A nanobody against a Rhodospirillaceae anti-sigma factor antagonist

The starting design is a nanobody that sits against a largely helical patch on its target, the anti-sigma factor antagonist of a Rhodospirillaceae bacterium. All structures and outcomes here are computational predictions, untested by experiment. Residues are numbered sequentially along each chain, without an antibody numbering scheme.

Target: MEMNLEEVGSISRFILNGKLDAKGAEQIELRFTAAVSGRTKVAIDLAAVDYISSIGIRILVVAGKTVARRGGKLVMFSASETVAKILMAAGVTDFLPLLEDWAAASQSFA

Starting nanobody: EVQLVESGGGLVQAGGSLRLSCVASGILTDDTLLAWYRQPPGNERDWVATIVMDLTLYADSVKGRFTVSRDNAKNTLYLQMNSLEPEDTATYYCWDFNENIWGQGTLVTVSS

Co-folded model of the target and the binder:
């Protein structure tokens, strides 16, 4: 699992690549958590995420709660059909918006 | 092979409380993502609550009234339902995300 951070205007785009499972979470969690804690407009790019586990779900939701405590918003976008079904089934999409693409994600902060 | 068995459903008056249990035949750990769903009569199955490690999530319709919890030593998931309303009438199912299995459900009927 790799993570790249891209600032696009006032929005922080977190680009995740690989599997967000127990190993993937261990590889990025400290850096991801630290970067998210300082931001209020967070967009998670899931286009290159192959799979998400229960641990991966926890990491995303905790990040969303952290951003919300600062008065901000965390959204997700571009999930594969498989990843989208997982997030929906676990109830995550009722808490964290899952949007179709970057255009939708950026507009959600307007 | 893991099996899930819900229990604790029944008839209760509006404003009442009920505690549902879901017993797993396998071992539950904190990493196990478990959820409650419900299916009202003639409707589709709706998500109610999710628990994984120390994280809980609730559907807006039950927030503040329902509490999901678990006891891994007993391999049991719980749903404490307070301030029940007729709209909560449904068959309640537990779901194990990791194994992708469902219980057979327990019926909750809330009378006015």
């Amino acid at each position: 699992m790799e993570m790249n951070l891209e600032e696009v205007g006032s929005i922080s785009r977190f680009i995740l690549n690989g599997k967000l499972d127990a190993k993937g979470a261990e590889q990025i969690e400290l850096r991801f958590t630290a970067a998210v804690s300082g931001r209020t407009k967070v967009a998670i790019d899931l286009a290159a995420v192959d799979y998400i586990s229960s641990i991966g779900i926890r990491i995303l939701v905790v990040a969303g709660k952290t951003v919300a405590r600062r008065g901000g918003k965390l959204v997700m976008f571009s999930a594969s059909e498989t990843v989208a079904k997982i997030l929906m089934a676990a109830g995550v999409t009722d808490f964290l918006p899952l949007l179709e693409d970057w255009a939708a994600a950026s507009q959600s902060f307007a | 092979e893991v099996q899930l068995v819900e229990s604790g459903g029944g008839l209760v008056q509006a404003g009442g409380s009920l505690r549902l249990s879901c017993v797993a035949s396998g071992i539950l750990t904190d990493d196990t993502l478990l959820a409650w769903y419900r299916q009202p009569p003639g409707n589709e199955r709706d998500w109610v609550a999710t628990i994984v490690m120390d994280l809980t999530l609730y559907a807006d319709s039950v927030k503040g009234r329902f509490t999901v919890s678990r006891d891994n030593a007993k391999n049991t998931l719980y749903l404490q339902m307070n301030s029940l309303e007729p709209e909560d009438t449904a068959t309640y199912y537990c779901w194990d995300f990791n194994e992708n299995i469902w219980g057979q459900g327990t019926l909750v009927t809330v009378s006015s």

The nanobody's CDR2 loop lies along one helix, where Asp54 forms a salt bridge with target Arg58, while Leu57 covers target Val61, Val92 and Phe95. Binder Tyr37 and Thr50 hydrogen-bond to the backbone of target Ala89 and Ala90, respectively. CDR1 and CDR3 meet around target Ser54. Each mutant is compared with the parent sequence, meaning the best design so far.

The first mutant, Asn98Tyr in CDR3, is expected to hurt. Asn98 only grazes target Ser54, and the tyrosine finds no lasting partner. Binder Tyr37 settles against target Ala89, but binder Leu57 loses target Val92.

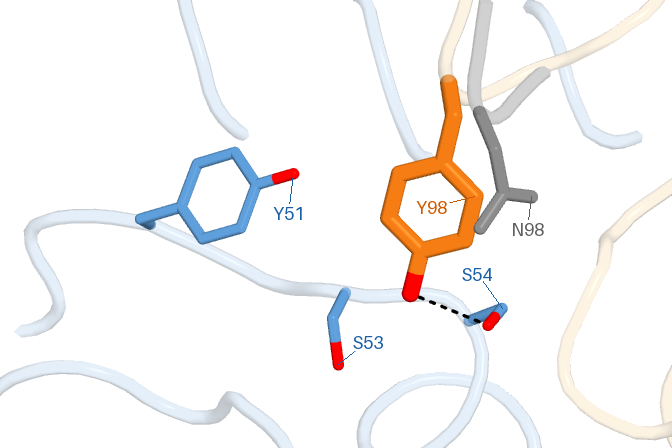
Asn98Tyr near target Tyr51, Ser53 and Ser54, with the old side chain in gray, the new one in orange and target residues in blue. Throughout, dashed lines are the polar contacts of just the one model drawn; the description keeps to bonds found in a majority of the models.

Combining Thr50Ile with Phe97Ala is expected to hurt badly. The mutant has no reliable placement on the target. Isoleucine lacks the hydroxyl for bonding to target Ala90, and alanine lacks the ring that rests on target Ser53, Ser54 and Ile86. Either loss could be responsible.

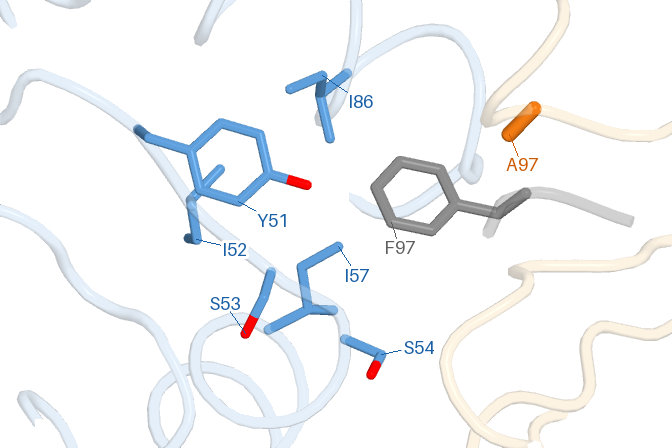
Phe97Ala beside target Tyr51, Ile52, Ser53, Ser54, Ile57 and Ile86.

Asn98Ile alone is expected to hurt severely, leaving the binding geometry uncertain. The asparagine's faint contact with target Ser54 does not explain so large an effect. A branched, nonpolar side chain may disturb the loop.

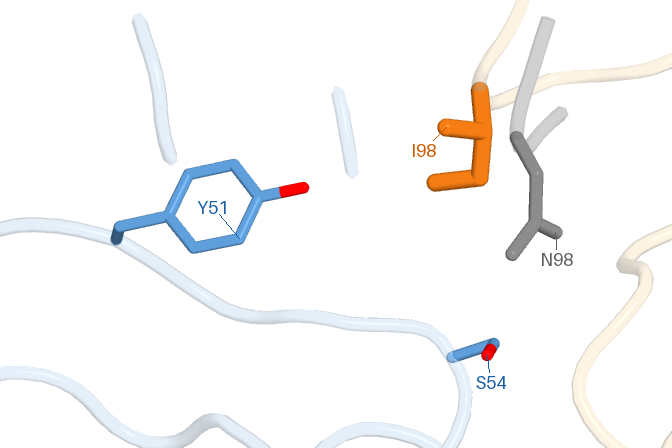
Asn98Ile near target Tyr51 and Ser54, with the mutant laid onto the parent's pose.

Leu57Val, in CDR2, is also expected to hurt greatly, and no dependable complex emerges. Valine is a carbon shorter and branches closer to the backbone, so it probably cannot fill the hydrophobic patch of target Val61, Val92 and Phe95 as leucine does.

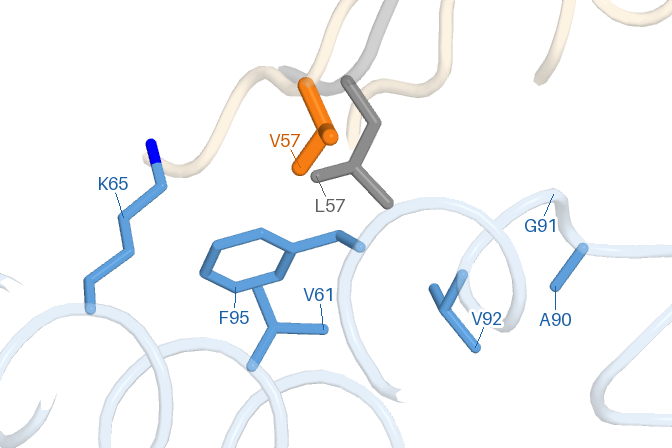
Leu57Val beside target Val61, Val92 and Phe95.

The pair Leu55Glu and Leu57Glu is expected to hurt badly, with no convincing placement. Leu55 lies against target Arg58, Val61 and Lys65, where an acid might find a partner. Leu57 faces nonpolar residues, where burying a charge is costly. That is a plausible cause, though the edits are not separated.

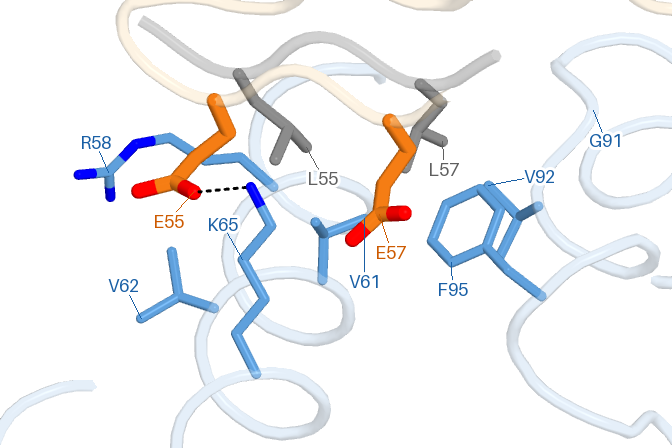
Leu55Glu and Leu57Glu near target Arg58, Val61, Lys65, Val92 and Phe95.

Together, Thr56Gln and Phe97His are expected to hurt. Position 56 in CDR2 merely brushes target Lys65 with either side chain. The smaller, more polar histidine keeps target Ile86 but gives up Ser53 and Ser54. Binder Leu57 also slips off target Val92 and Phe95, suggesting a looser fit overall.

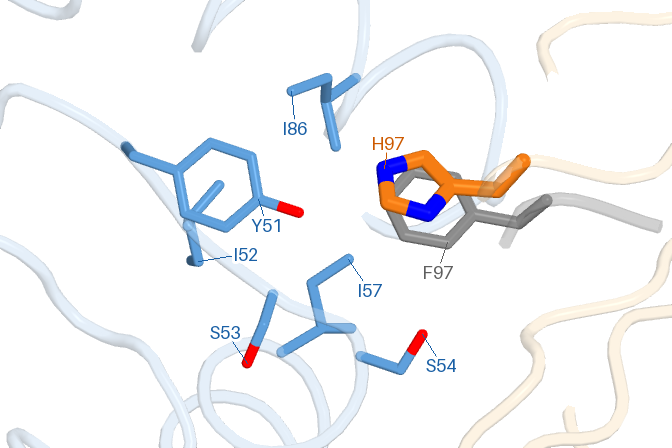
Phe97His beside target Ser53, Ser54 and Ile86.

Leu55Met is expected to help. Methionine keeps the contacts with target Arg58 and Val61 and lets go of Lys65, while binder Val52 gains contact with Arg58. The change may let CDR2 settle better against the helix. This mutant becomes the parent sequence.

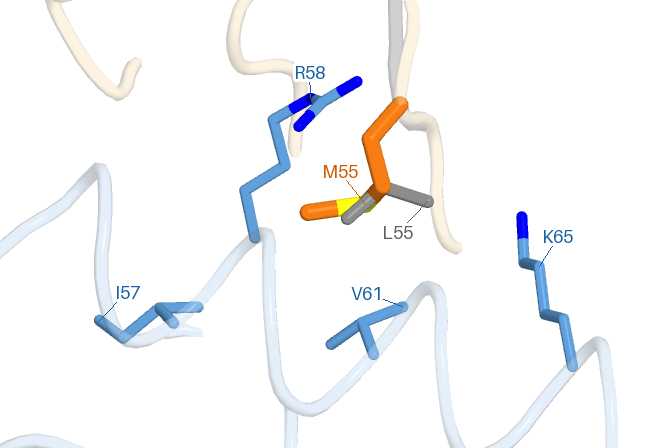
Leu55Met near target Arg58, Val61 and Lys65.

Asp54Asn with Phe97Trp is expected to hurt substantially, and the nanobody's position becomes doubtful. Neutral asparagine cannot form the salt bridge to target Arg58. Tryptophan may also be too large for the space by target Ser53, Ser54, Ile57 and Ile86. Neither edit can be blamed alone.

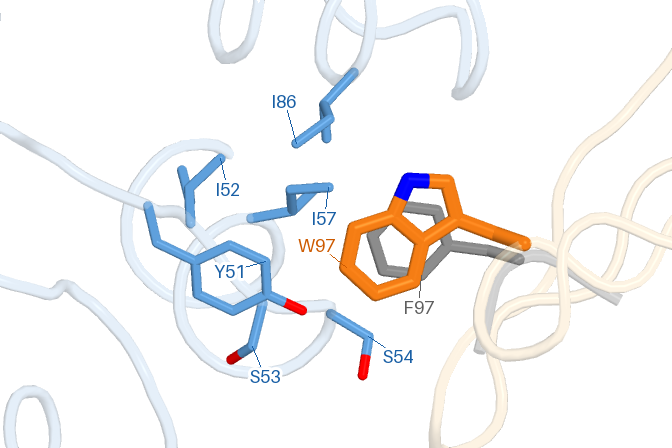
Phe97Trp beside target Ser53, Ser54, Ile57 and Ile86.

The mutant carrying Val52Ile and Asn98Lys is expected to hurt. In CDR2, the isoleucine keeps target Arg58 and also reaches Ser54. The lysine loses asparagine's light touch on Ser54 and holds nothing steadily. These small changes do not clearly explain the decline.

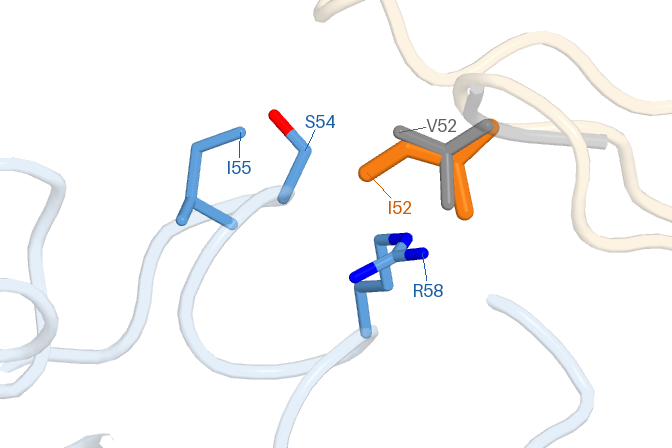
Val52Ile near target Ser54, Ile55 and Arg58.

Val52Ala plus Leu57Phe is expected to hurt badly, yielding no trustworthy arrangement. Alanine trims the side chain that meets target Arg58, while phenylalanine puts a rigid ring where leucine fits among target Val61, Val92 and Phe95. The result could reflect a gap, crowding or both.

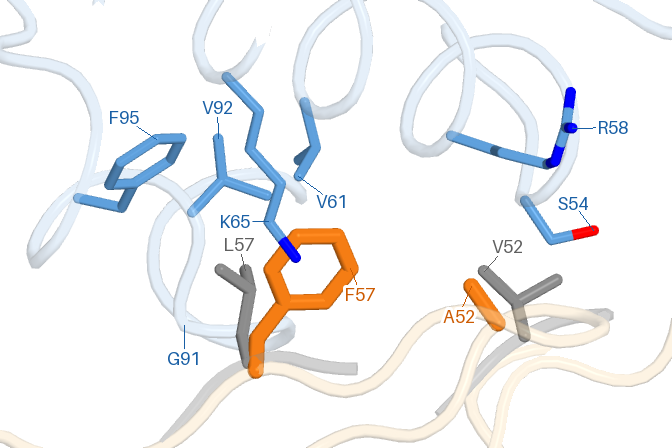
Val52Ala and Leu57Phe near target Arg58, Val61, Val92 and Phe95, with the mutant laid onto the parent's pose.

Phe97Leu combined with Asn98Tyr is expected to help. Leu97 leaves the phenylalanine's site and lies against target Ala89 and Ala90. Tyr98 now contacts target Tyr51, Ser53 and Ile86 and hydrogen-bonds to the backbone of target Ile52 and Ser54. Binder Trp47, Thr50 and Val52 gain contacts as CDR1 loses some. Since Asn98Tyr alone is unfavorable in the starting design, the likely explanation is that removing the phenylalanine makes room for the tyrosine. Both edits join Met55 in the parent sequence.

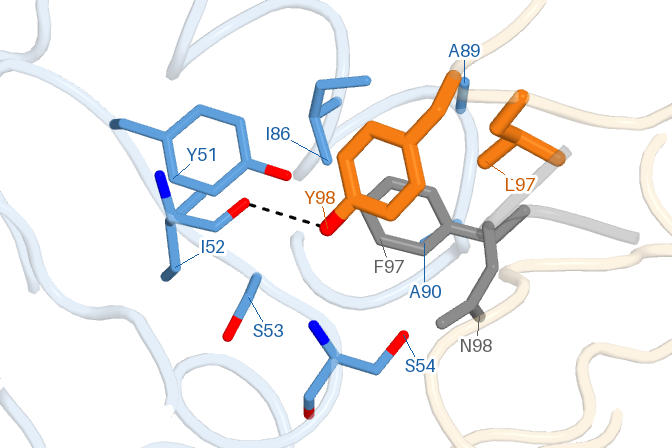
Phe97Leu and Asn98Tyr among target Tyr51, Ile52, Ser53, Ser54, Ile86, Ala89 and Ala90.

Thr32Phe and Tyr98Asp together are expected to hurt. Position 32 in CDR1 stays at the fringe of target Ser54. Aspartate hydrogen-bonds to that serine's side chain and backbone, but gives up the tyrosine's contacts with target Tyr51, Ile52, Ser53 and Ile86.

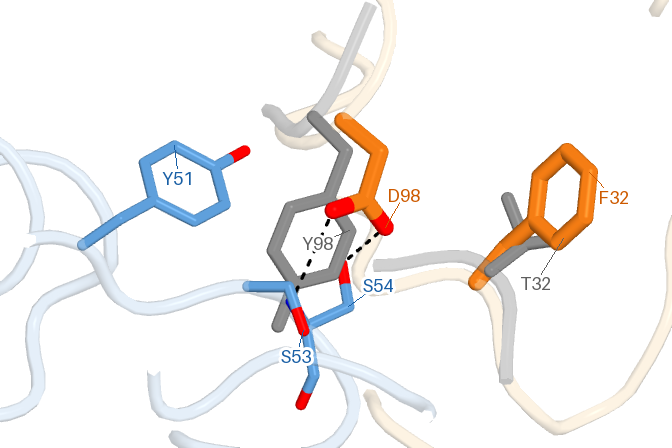
Thr32Phe and Tyr98Asp near target Tyr51, Ser53 and Ser54, with the old binder laid onto the new pose.

By itself, Tyr98Asp is expected to hurt as well, so the decline does not require Phe32. Aspartate bonds to target Ser54 as before, and binder Leu33 replaces Asp31 as a backbone partner of that serine. These polar contacts apparently cannot make up for the surface that the tyrosine covers.

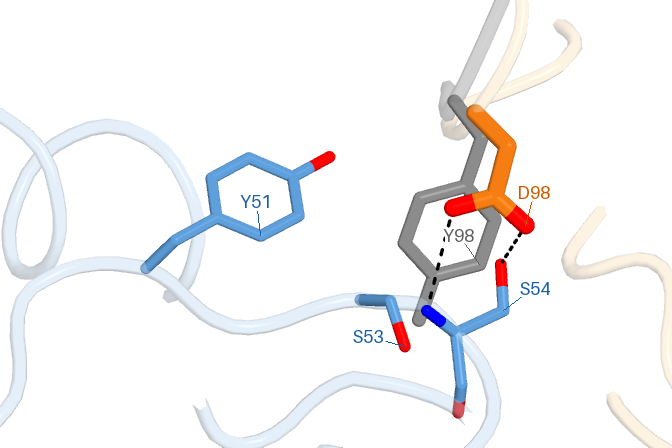
Tyr98Asp near target Tyr51, Ser53 and Ser54, with the old binder laid onto the new pose.

Asp31His paired with Leu57Phe is expected to hurt considerably. In CDR1, histidine keeps the backbone hydrogen bond to target Ser54 and adds contact with target Ile55. Phe57 keeps target Phe95 but trades Val92 for Val61. Binder Trp47 loses target Phe95 and binder Val52 loses target Arg58. The ring may displace its neighbors, though the histidine could contribute.

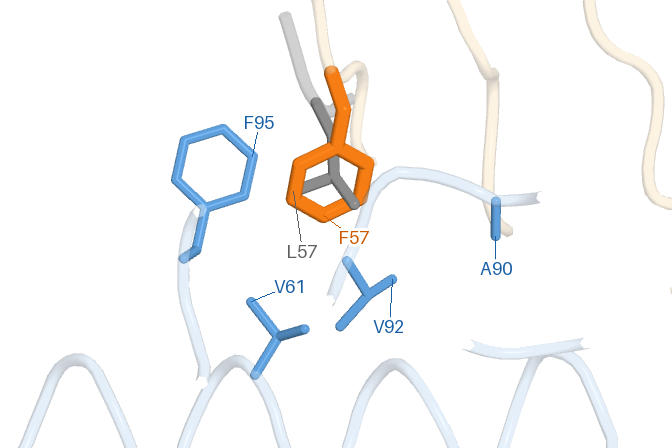
Leu57Phe beside target Val61, Ala90, Val92 and Phe95.

Leu33Trp, in CDR1, is expected to hurt severely, and no credible complex results. The leucine sits just within reach of target Ser54, Ile57, Ile86 and Ala90. Such light contact can look like spare room, but the space is probably too confined for tryptophan.

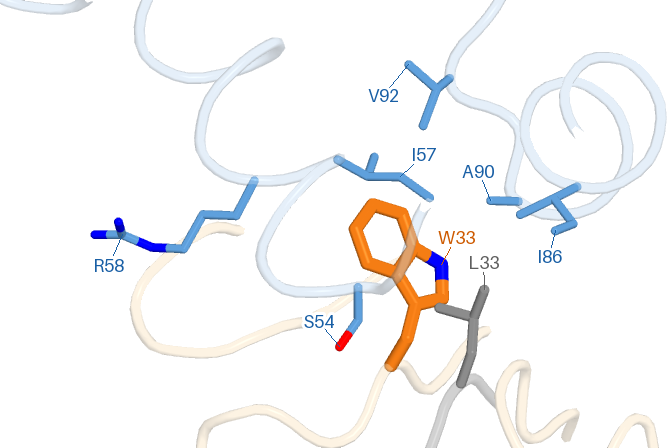
Leu33Trp among target Ser54, Ile57, Ile86 and Ala90.

Met55Val with Tyr98Asp is expected to make little difference. Valine keeps target Val61 and releases Arg58, while aspartate again exchanges the tyrosine's broad contact for bonds to target Ser54. Because Tyr98Asp alone is unfavorable, the valine seems to compensate, though the contacts do not show how. The parent sequence is retained.

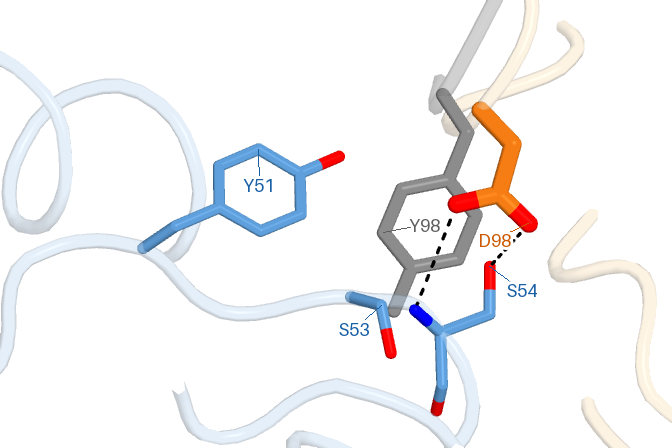
Tyr98Asp near target Tyr51, Ser53 and Ser54, with the old binder laid onto the new pose.

The edit Leu97Met is expected to hurt greatly. Methionine keeps target Ala89 and Ala90 and even adds Ile86, so the contacts do not account for the result. Touching more of the target does not guarantee a better design.

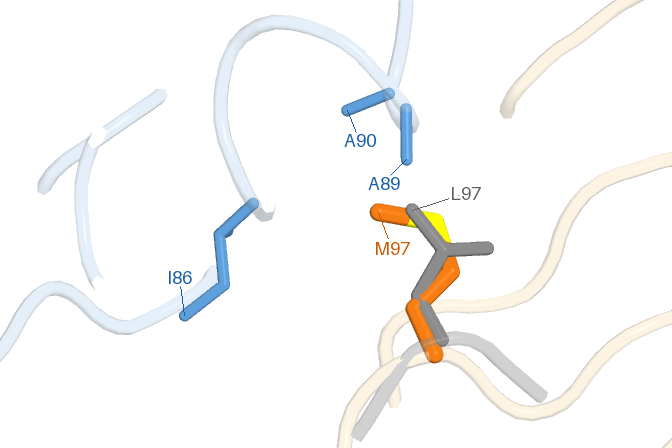
Leu97Met beside target Ile86, Ala89 and Ala90.

Met55Ile and Tyr58Trp, both in CDR2, are expected to help. Like valine, the isoleucine touches target Val61 and leaves Arg58, against which binder Asp54 now lies more closely. Position 58 only skims target Phe95 with either ring. The valine result hints that early branching suits position 55, but the credit belongs to the pair, and both edits enter the parent sequence.

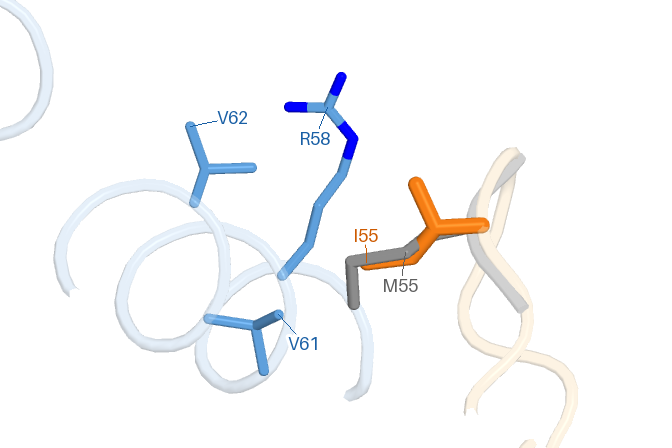
Met55Ile near target Arg58, Val61 and Val62.

Val52Tyr with Tyr98Thr is expected to hurt badly, leaving no well-defined complex. A large ring replaces the compact valine that fits against target Ser54, Ile57 and Arg58. Threonine, meanwhile, is probably too short to reproduce the contacts and backbone hydrogen bonds of Tyr98. Either could upset the interface.

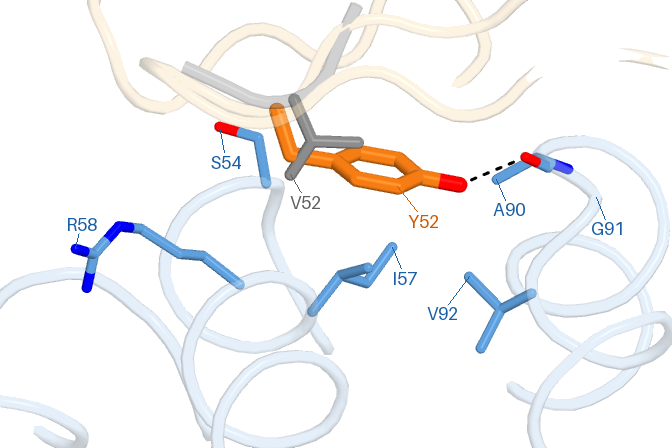
Val52Tyr near target Ser54, Ile57 and Arg58.

The best design overall differs from the start by Leu55Ile, Tyr58Trp, Phe97Leu and Asn98Tyr. It is predicted to bind far better, with a confidently modelled interface.

Final nanobody: EVQLVESGGGLVQAGGSLRLSCVASGILTDDTLLAWYRQPPGNERDWVATIVMDITLWADSVKGRFTVSRDNAKNTLYLQMNSLEPEDTATYYCWDLYENIWGQGTLVTVSS

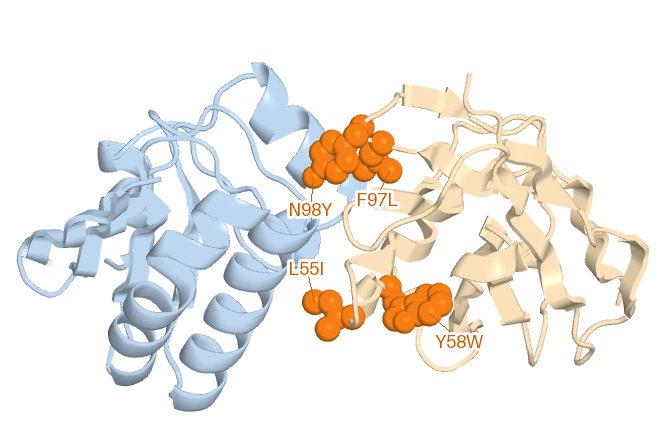
The final complex, with the target in pale blue, the binder in pale orange and side chains that differ from the start as orange spheres.

For this target, the predictions favor closely fitted hydrophobic side chains supported by polar anchors. In CDR2, they favor leucine at binder position 57 for target Val61, Val92 and Phe95, a nonpolar residue such as isoleucine at 55 for target Val61, and a compact valine at 52. In CDR3, they favor leucine at 97 over target Ala89 and Ala90 together with tyrosine at 98, which reaches the backbone of target Ile52 and Ser54.

The best design also retains the salt bridge from binder Asp54 to target Arg58, the hydrogen bonds from binder Asp31, Tyr37 and Thr50 to the target backbone, and the aromatic contacts of binder Trp47 and Trp95, although none is tested in isolation. The predictions argue against valine at binder position 57, tryptophan at 33, methionine at 97, and isoleucine or tyrosine at 98 while Phe97 remains. With less certainty, since the evidence comes from paired edits, they also discourage a charge or ring at 57 and large changes in size at 52.